The target is an HPt domain-containing protein from Niabella, and the binder is a nanobody.

Target sequence: MLATMTEPVLHNAETPYNSLDYLKDLLGNDANAVNDILNEIKVQWQEDRLHLGQAVAATDLEEVKRLLHRIKSTFSPLGPGHVLYLGVVTNGESFLEKRGSLSGDQDYWQKFMEDTEQMVGALPKEAH

Starting nanobody, with both chains numbered sequentially as shown: EVQLVESGGGLVQAGGSLRLSCVASGIGDLDGQNAWYRQPPGNERDWVATIFNGFLIYADSVKGRFTVSRDNAKNTLYLQMNSLEPEDTATYYCWDQNDPIWGQGTLVTVSS

A model of the two together, with the target as the first chain:
Amino acid sequence: MLATMTEPVLHNAETPYNSLDYLKDLLGNDANAVNDILNEIKVQWQEDRLHLGQAVAATDLEEVKRLLHRIKSTFSPLGPGHVLYLGVVTNGESFLEKRGSLSGDQDYWQKFMEDTEQMVGALPKEAH
Amino acid sequence: EVQLVESGGGLVQAGGSLRLSCVASGIGDLDGQNAWYRQPPGNERDWVATIFNGFLIYADSVKGRFTVSRDNAKNTLYLQMNSLEPEDTATYYCWDQNDPIWGQGTLVTVSS
């Protein structure tokens, strides 16, 4: 069966990770390609953070939903078990679905963005 | 259920061109991370190119010769392969990260 990408990276699905193993495996351990993707993730996150902050401040629920989906895609090269990706799924999308609104949650979303920024800043550079 | 179907492979002379297609069917969308891989005969699967959120990146061996594109209206990922060389001979696979599945592959044979 060729239906899954979990074979090259044998991570326990119950244990989130912060390593680059999934990305390295996807790119055949090409350090330059890994670093190029990491740099692009950082660039896209800066744009996404700005737009998310604006949408939260404007109480624009539909735009926040759209941006969370986009941010999930921004972190997708790290893999679906990576702490950044799972953070968007659980602390972004699932939280918003349960709340059904942005009312009273400005501090929550600011903390979400700050925590995500700290994790993005901790992403390592792959040695050449 | 999401299925990926590659097509466009075949026999081509060195220096020629081919355009591969990967069509996603079912509920899946090709709007996340997608990639092309290839498996040369008797060898491991190698990464060829990746697209995510509009960013395109290529393996050094194909850079400048291959181009990935996506047609959202057709839910189709493309690989344009130019200046083909015998070492490009492989079965080519597309991949979708959102539903981490492989297509069945399409064989490209580049003759000298």
């Amino acid at each position: 069966m060729l239906a899954t990408m979990t074979e090259p990276v044998l991570h326990n699905a119950e244990t989130p990770y912060n390593s680059l193993d999934y990305l390295k495996d996807l790119l055949g351990n090409d350090a330059n390609a890994v670093n190029d993707i990491l740099n692009e993730i950082k660039v896209q996150w800066q744009e996404d953070r700005l737009h998310l902050g604006q949408a939260v401040a404007a109480t624009d629920l539909e735009e926040v939903k759209r941006l969370l989906h986009r941010i999930k895609s921004t972190f997708s090269p790290l893999g679906p078990g990576h702490v950044l990706y799972l953070g968007v799924v659980t602390n972004g999308e699932s939280f918003l679905e349960k709340r059904g609104s942005l009312s009273g949650d400005q501090d929550y979303w600011q903390k979400f963005m700050e925590d995500t920024e700290q994790m993005v800043g901790a992403l390592p550079k792959e040695a050449h | 259920e999401v299925q990926l179907v590659e097509s466009g492979g075949g026999l081509v002379q060195a220096g020629g061109s081919l355009r591969l297609s990967c069509v996603a069917s079912g509920i899946g969308d090709l709007d996340g991370q997608n990639a092309w891989y290839r498996q040369p005969p008797g060898n491991e699967r190698d990464w060829v190119a990746t697209i995510f959120n509009g960013f395109l990146i290529y393996a050094d061996s194909v850079k400048g010769r291959f181009t990935v594109s996506r047609d959202n209206a057709k839910n189709t990922l493309y690989l344009q392969m130019n200046s083909l060389e015998p070492e490009d001979t492989a079965t080519y696979y597309c991949w979708d990260q959102n539903d981490p599945i492989w297509g069945q592959g399409t064989l490209v044979t580049v003759s000298s």

Every structure here, and every verdict on binding, is a computed prediction; nothing has been measured.

## Trial 1: N53L

The N53L variant is predicted to be a far worse binder of the target than the template, which at this point is the starting nanobody. Position 53 lies in CDR2. The template's N53 hydrogen-bonds to target Q44 through both backbone and side chain, hydrogen-bonds to target T74, and rests against target S73. With L53 the model finds no placement it can trust, so the new contacts are unknown. A likely reason is that leucine's nonpolar side chain cannot replace asparagine's hydrogen bonds. The template is unchanged.

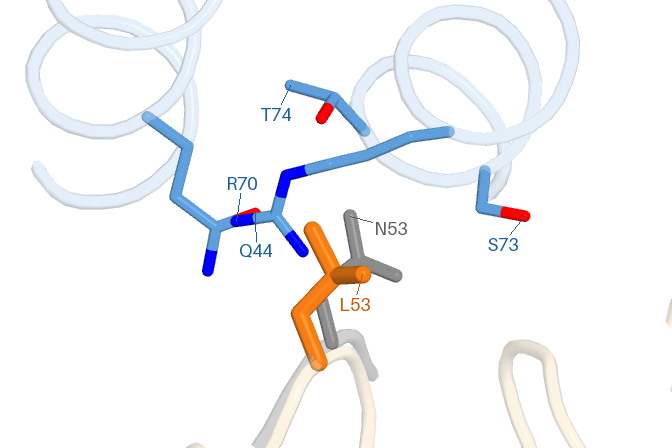
N53L, with the old side chain in gray, the new one in orange and target residues Q44, R70, S73 and T74 in blue, laid onto the earlier design's pose. Dashes in these pictures mark polar contacts in a single prediction; only those that persist from model to model count as bonds in the text.

## Trial 2: F52I/N53D

Following F52I/N53D, this binder is expected to bind the target far less tightly. Both replacements are in CDR2. In the template, F52 packs against target I37, E40, I41 and P77, while N53 makes the polar contacts described above. No reliable placement emerges for the double variant. Isoleucine lacks the aromatic ring and aspartate adds a negative charge, but the trial cannot say which change does the harm. Neither is carried forward.

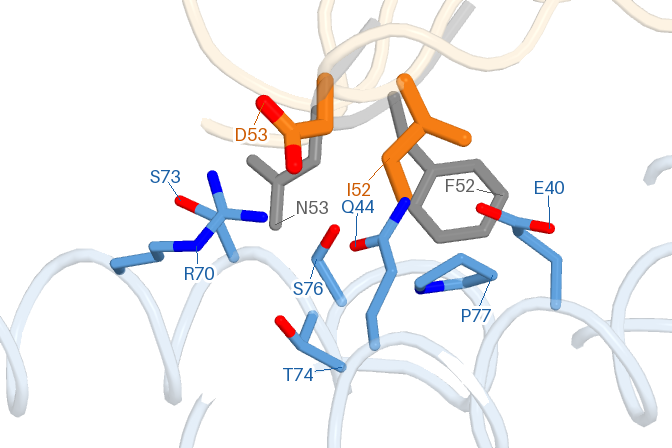
F52I/N53D laid onto the earlier design's pose, with target residues E40, Q44, R70, S73, T74, S76 and P77.

## Trial 3: N98F

Computed for N98F: tighter binding to the target, a plain improvement. Position 98 is in CDR3, and both the old asparagine and the new phenylalanine only graze target Y85. The other changes are in CDR2: F52 adds packing on target Q44, F55 adds packing on target D36, and N53 exchanges its hydrogen bond to target T74 for one to target S73. The direct contacts of residue 98 do not explain the gain. N98F joins the template.

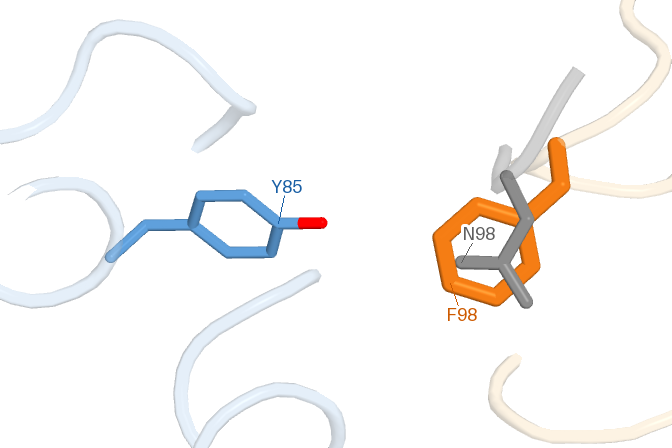
N98F in CDR3, with target residue Y85.

## Trial 4: N53L/I57V

The N53L/I57V variant is predicted to be a worse binder of the target than the template. In CDR2, N53 now hydrogen-bonds to target Q44 and S73 and packs on target R70; L53 keeps only packing on Q44. I57 packs on target A33, D36 and I37, and the shorter V57 loses D36. F52 also gives up its contact with Q44. Lost polar contacts and a smaller hydrophobic side chain may both contribute, but their effects cannot be separated. The template stays as it was.

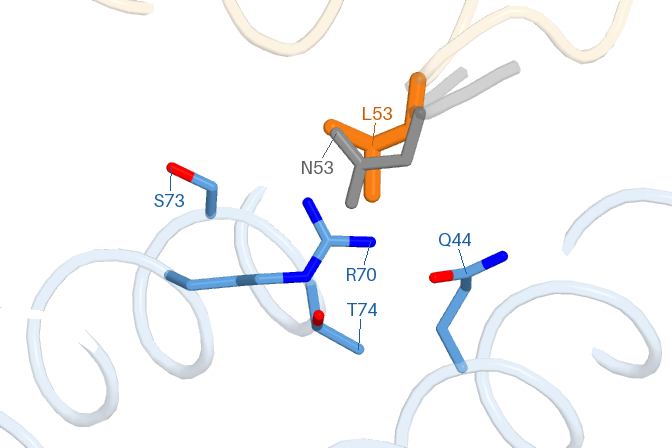
N53L from the N53L/I57V variant, with target residues Q44, R70, S73 and T74.

## Trial 5: F55S

Following F55S, this binder is expected to bind the target less tightly. F55, in CDR2, packs on target D36, I37 and E40. S55 replaces all of that with one hydrogen bond to E40. Nearby, F52 loses target Q44 and N53 loses its hydrogen bond to target S73, although Q97 gains one to S73 and F98 begins to pack there. Serine is probably too small and polar to make up for the lost hydrophobic packing. F55 is retained.

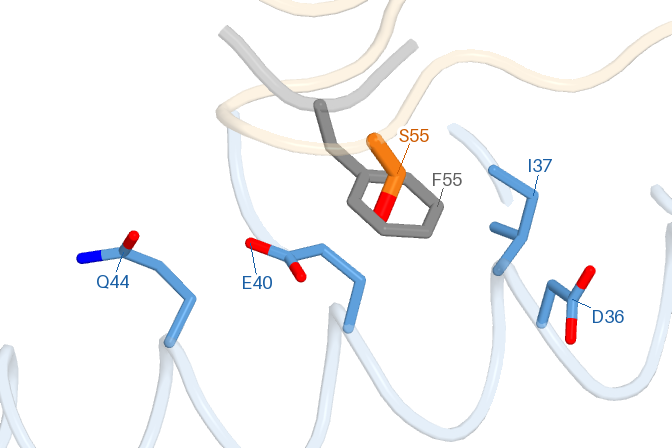
F55S in CDR2, with target residues D36, I37, E40 and Q44.

## Trial 6: I57S

Computed for I57S: weaker binding to the target, by a plain margin. The template's I57, in CDR2, packs on target A33, D36 and I37. S57 has only marginal contact with A33 and I37, and the whole binder shifts on the target. The likely cause is the loss of a nonpolar side chain beside A33 and I37, though the shift makes a strictly local reading less certain. I57 remains in the template.

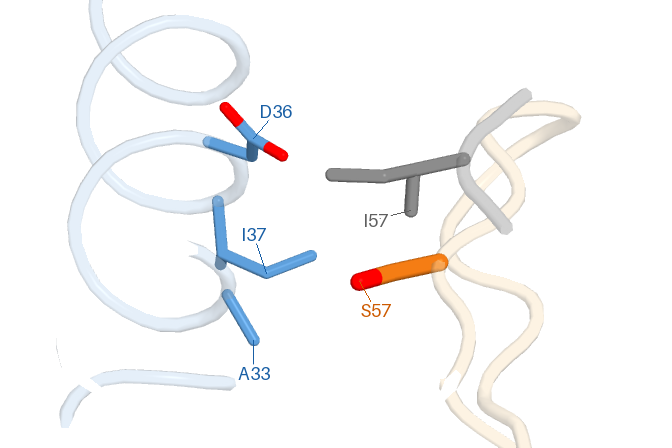
I57S in CDR2, with target residues A33, D36 and I37.

## Trial 7: T50K/N53K

The T50K/N53K variant is predicted to be a far worse binder of the target than the template. Both positions are in CDR2. T50 only brushes target L27, whereas N53 holds its hydrogen bonds to target Q44 and S73 and packs on target R70. The model gives no dependable placement for the two lysines. One of them would bring positive charge towards R70, a plausible source of repulsion, but the pair does not reveal each replacement's share. The template is unchanged.

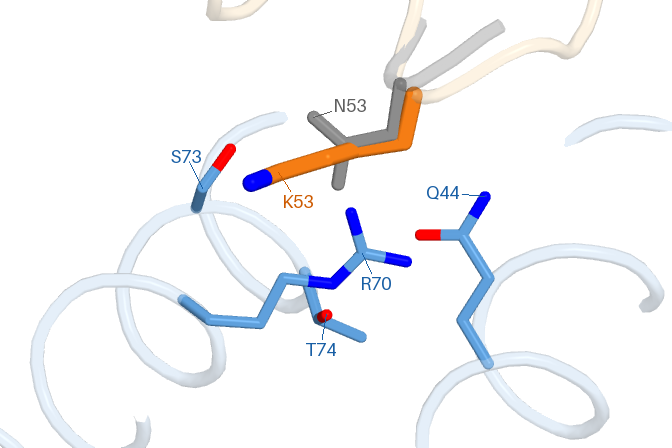
N53K from the T50K/N53K variant, laid onto the earlier design's pose, with target residues Q44, R70, S73 and T74.

## Trial 8: F52M

Following F52M, this binder is expected to bind the target far less tightly. In the template, F52 in CDR2 packs on target I37, E40, I41, Q44, T74 and P77. M52 keeps only E40 and P77. N53 also loses its hydrogen bond to target S73, while D31 in CDR1 gains one to target H69. Methionine is nonpolar too, so hydrophobicity alone seems insufficient here; the broad aromatic ring probably matters. F52 stays.

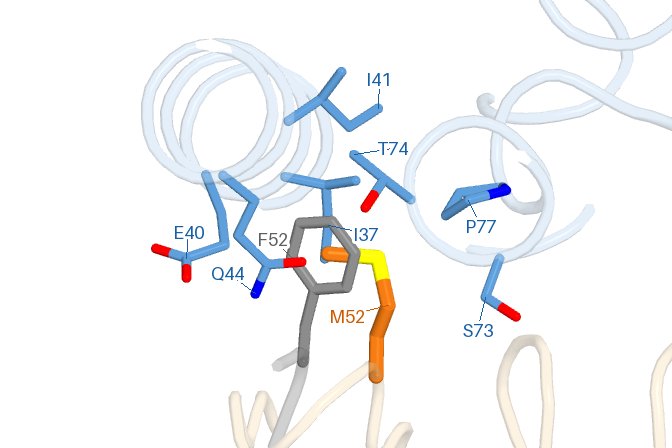
F52M in CDR2, with target residues I37, E40, I41, Q44, S73, T74 and P77.

## Trial 9: Q97L

Computed for Q97L: essentially unaltered binding to the target. Q97, in CDR3, packs on target S76 and hydrogen-bonds to both its side chain and its backbone. L97 gives these up and packs on target L26 instead. The binder shifts, and Q33 in CDR1 leaves target P77 to pack on and hydrogen-bond with target S73. The new nonpolar contact may offset the lost polar ones. With no clear gain, the template keeps Q97.

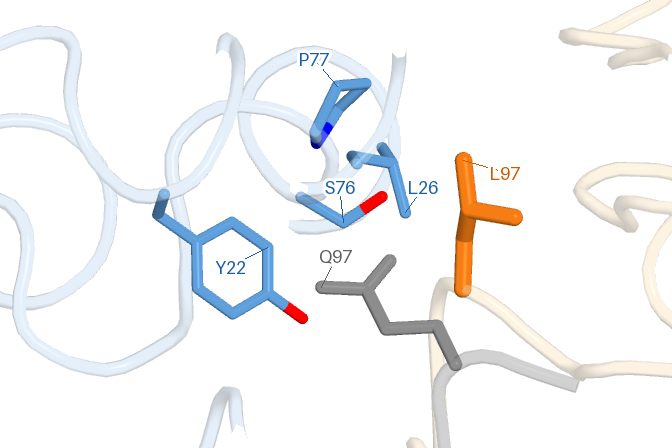
Q97L in CDR3, with target residues Y22, L26, S76 and P77.

## Trial 10: F55N

The F55N variant is predicted to be a far worse binder of the target than the template. F55 packs on target D36, I37 and E40; N55 touches only E40, by packing and a hydrogen bond. F52 again loses target Q44, and N53 its hydrogen bond to target S73. As with serine, a polar contact to E40 does not appear to compensate for the missing hydrophobic packing. F55 is retained.

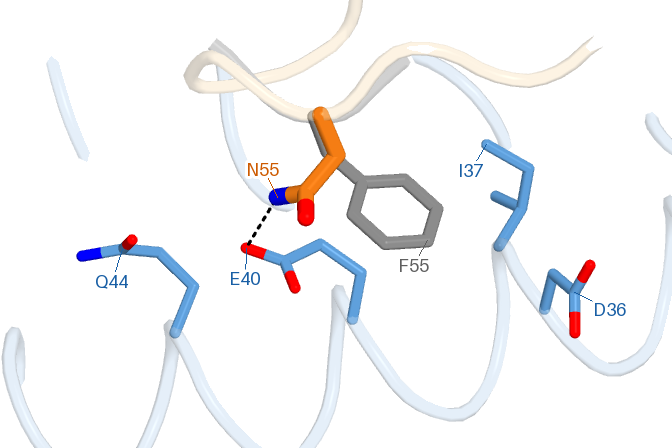
F55N in CDR2, with target residues D36, I37, E40 and Q44.

## Trial 11: D31E

Following D31E, this binder is expected to bind the target about as tightly as the template. Position 31 is in CDR1, where both aspartate and the longer glutamate make only slight contact with target H69. The one recorded loss is elsewhere, N53's hydrogen bond to target S73. Because the replacement preserves the negative charge and the contact is marginal, a small effect is unsurprising. The template keeps D31.

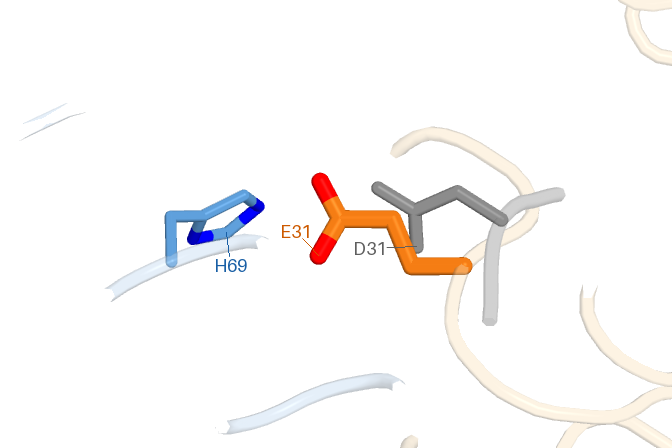
D31E in CDR1, with the old binder laid onto the new pose and target residue H69.

## Trial 12: N53K

Computed for N53K: far weaker binding to the target. Here lysine is tested alone at position 53. K53 does make contacts, packing on target Q44, S73 and T74 and hydrogen-bonding to T74, but it also sits near the like-charged target R70. F52 loses Q44, and I57 loses target I37. Charge repulsion probably outweighs the added contacts. N53 stays in the template.

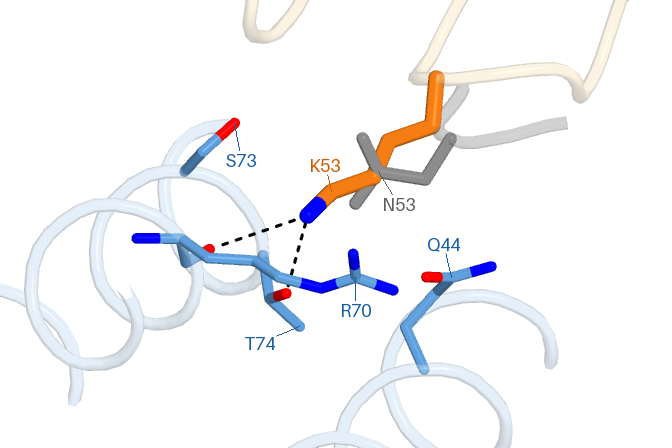
N53K in CDR2, with target residues Q44, R70, S73 and T74.

## Trial 13: N53V

The N53V variant is predicted to be a far worse binder of the target than the template. N53's hydrogen bonds to target Q44 and S73, and its packing on target R70, have no trustworthy counterpart, because the model does not settle on a placement for V53. Valine is uncharged, so repulsion cannot be the explanation; the absence of a polar side chain is the likelier one. The template is unchanged.

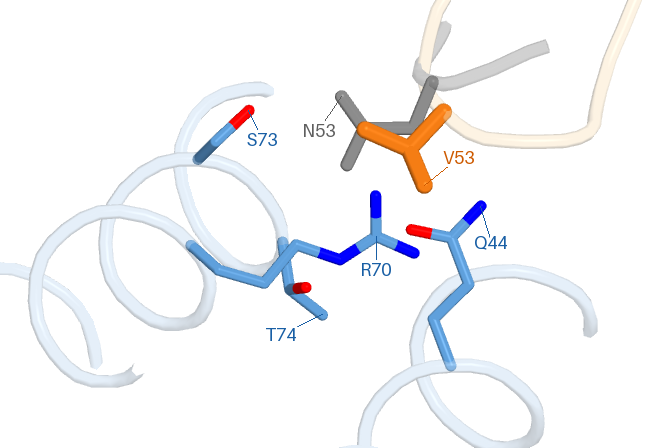
N53V laid onto the earlier design's pose, with target residues Q44, R70, S73 and T74.

## Trial 14: F55L

Following F55L, this binder is expected to bind the target more tightly, a plain improvement. L55 packs on the same target residues as F55: D36, I37 and E40. The binder shifts, and I57 exchanges target D36 for L27, while F52 loses target Q44 and N53 its hydrogen bond to target S73. Leucine evidently preserves the hydrophobic packing in the model, but the contacts do not show why it should surpass phenylalanine. F55L joins N98F in the template.

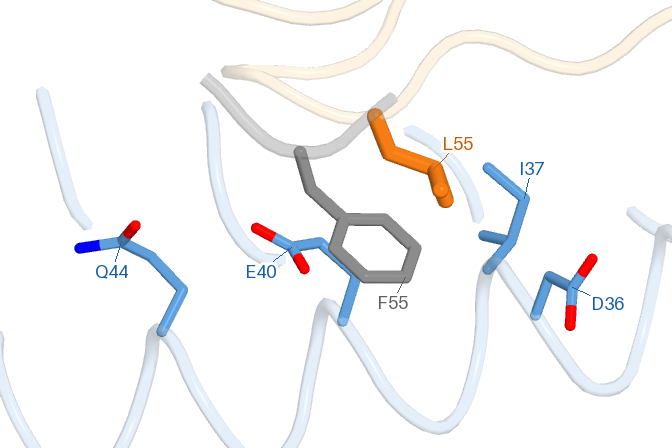
F55L in CDR2, with target residues D36, I37, E40 and Q44.

## Trial 15: F52N/L55K

Computed for F52N/L55K: far weaker binding to the target. The template's F52 packs on target I37, E40, I41, T74 and P77, and its L55 on target D36, I37 and E40. Both CDR2 side chains become polar, and no reliable placement results. Losing two hydrophobic groups at once is a plausible cause, even though lysine's charge is opposite to that of D36 and E40. The trial cannot apportion the damage, and neither replacement is kept.

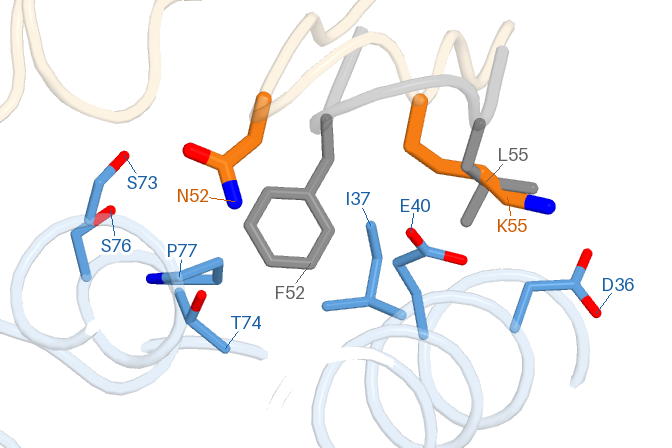
F52N/L55K in CDR2, with target residues D36, I37, E40, S73, T74, S76 and P77.

## Trial 16: Q33Y/P100R

The Q33Y/P100R variant is predicted to be a better binder of the target than the template, by a plain margin. In CDR1, Q33 packs only on target P77; Y33 adds L26 and I37. In CDR3, P100 has no lasting contact, whereas R100 forms a salt bridge with target E7 and packs on target P80. Q97 gains a hydrogen bond to target Y22, although W95 loses L26. Wider aromatic packing and paired opposite charges could both help, but neither was tested alone. Both replacements enter the template.

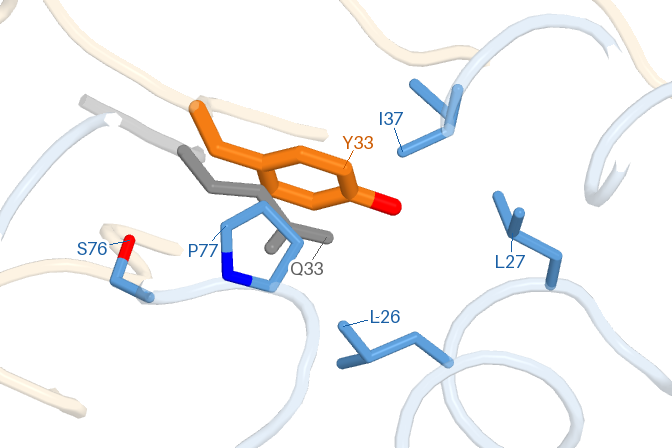
Q33Y from the Q33Y/P100R variant, with target residues L26, L27, I37, S76 and P77.

## The best design

The best design carries Q33Y, F55L, N98F and P100R, and is predicted to bind far better than the starting nanobody.

Final sequence: EVQLVESGGGLVQAGGSLRLSCVASGIGDLDGYNAWYRQPPGNERDWVATIFNGLLIYADSVKGRFTVSRDNAKNTLYLQMNSLEPEDTATYYCWDQFDRIWGQGTLVTVSS

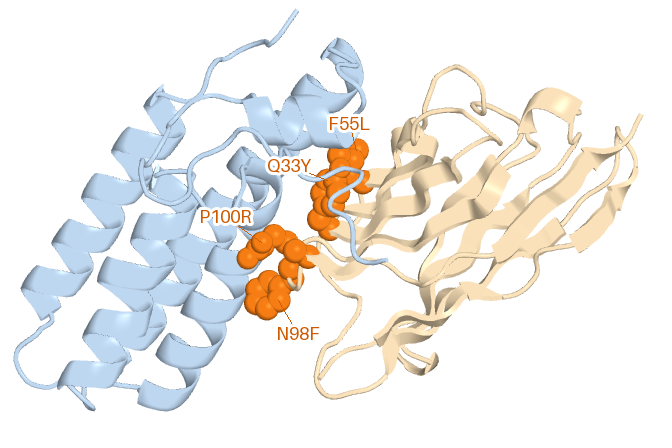
The whole final complex, with the target in pale blue, the binder in pale orange and the side chains that differ from the start as orange spheres.

## What this target wants from a binder

The predictions favor a hydrophobic CDR2 set against the target's helical surface around A33, I37 and I41. Position 52 favors phenylalanine: methionine alone is far worse, and isoleucine and asparagine fail in pairs. Position 55 needs a sizeable nonpolar side chain, with leucine ahead of phenylalanine and serine and asparagine both worse. Position 57 favors isoleucine over serine; valine is less certain, having been tried only alongside N53L.

Position 53 favors asparagine over every alternative tried. Leucine, valine and lysine each fare far worse alone, and aspartate fails alongside F52I. Its role may depend on the pose, however, since N53 is not among the confident contacts of the final complex. Extra positive charge near target R70 is best avoided.

Around this core, the predictions favor tyrosine at 33, packing on target L26, I37 and P77, together with arginine at 100, paired with target E7, though their separate values are unknown. Phenylalanine at 98 is favored too, and in the final complex it packs on target H69, K72 and S73. Positions 31 and 97 look more tolerant: glutamate and leucine, respectively, change little.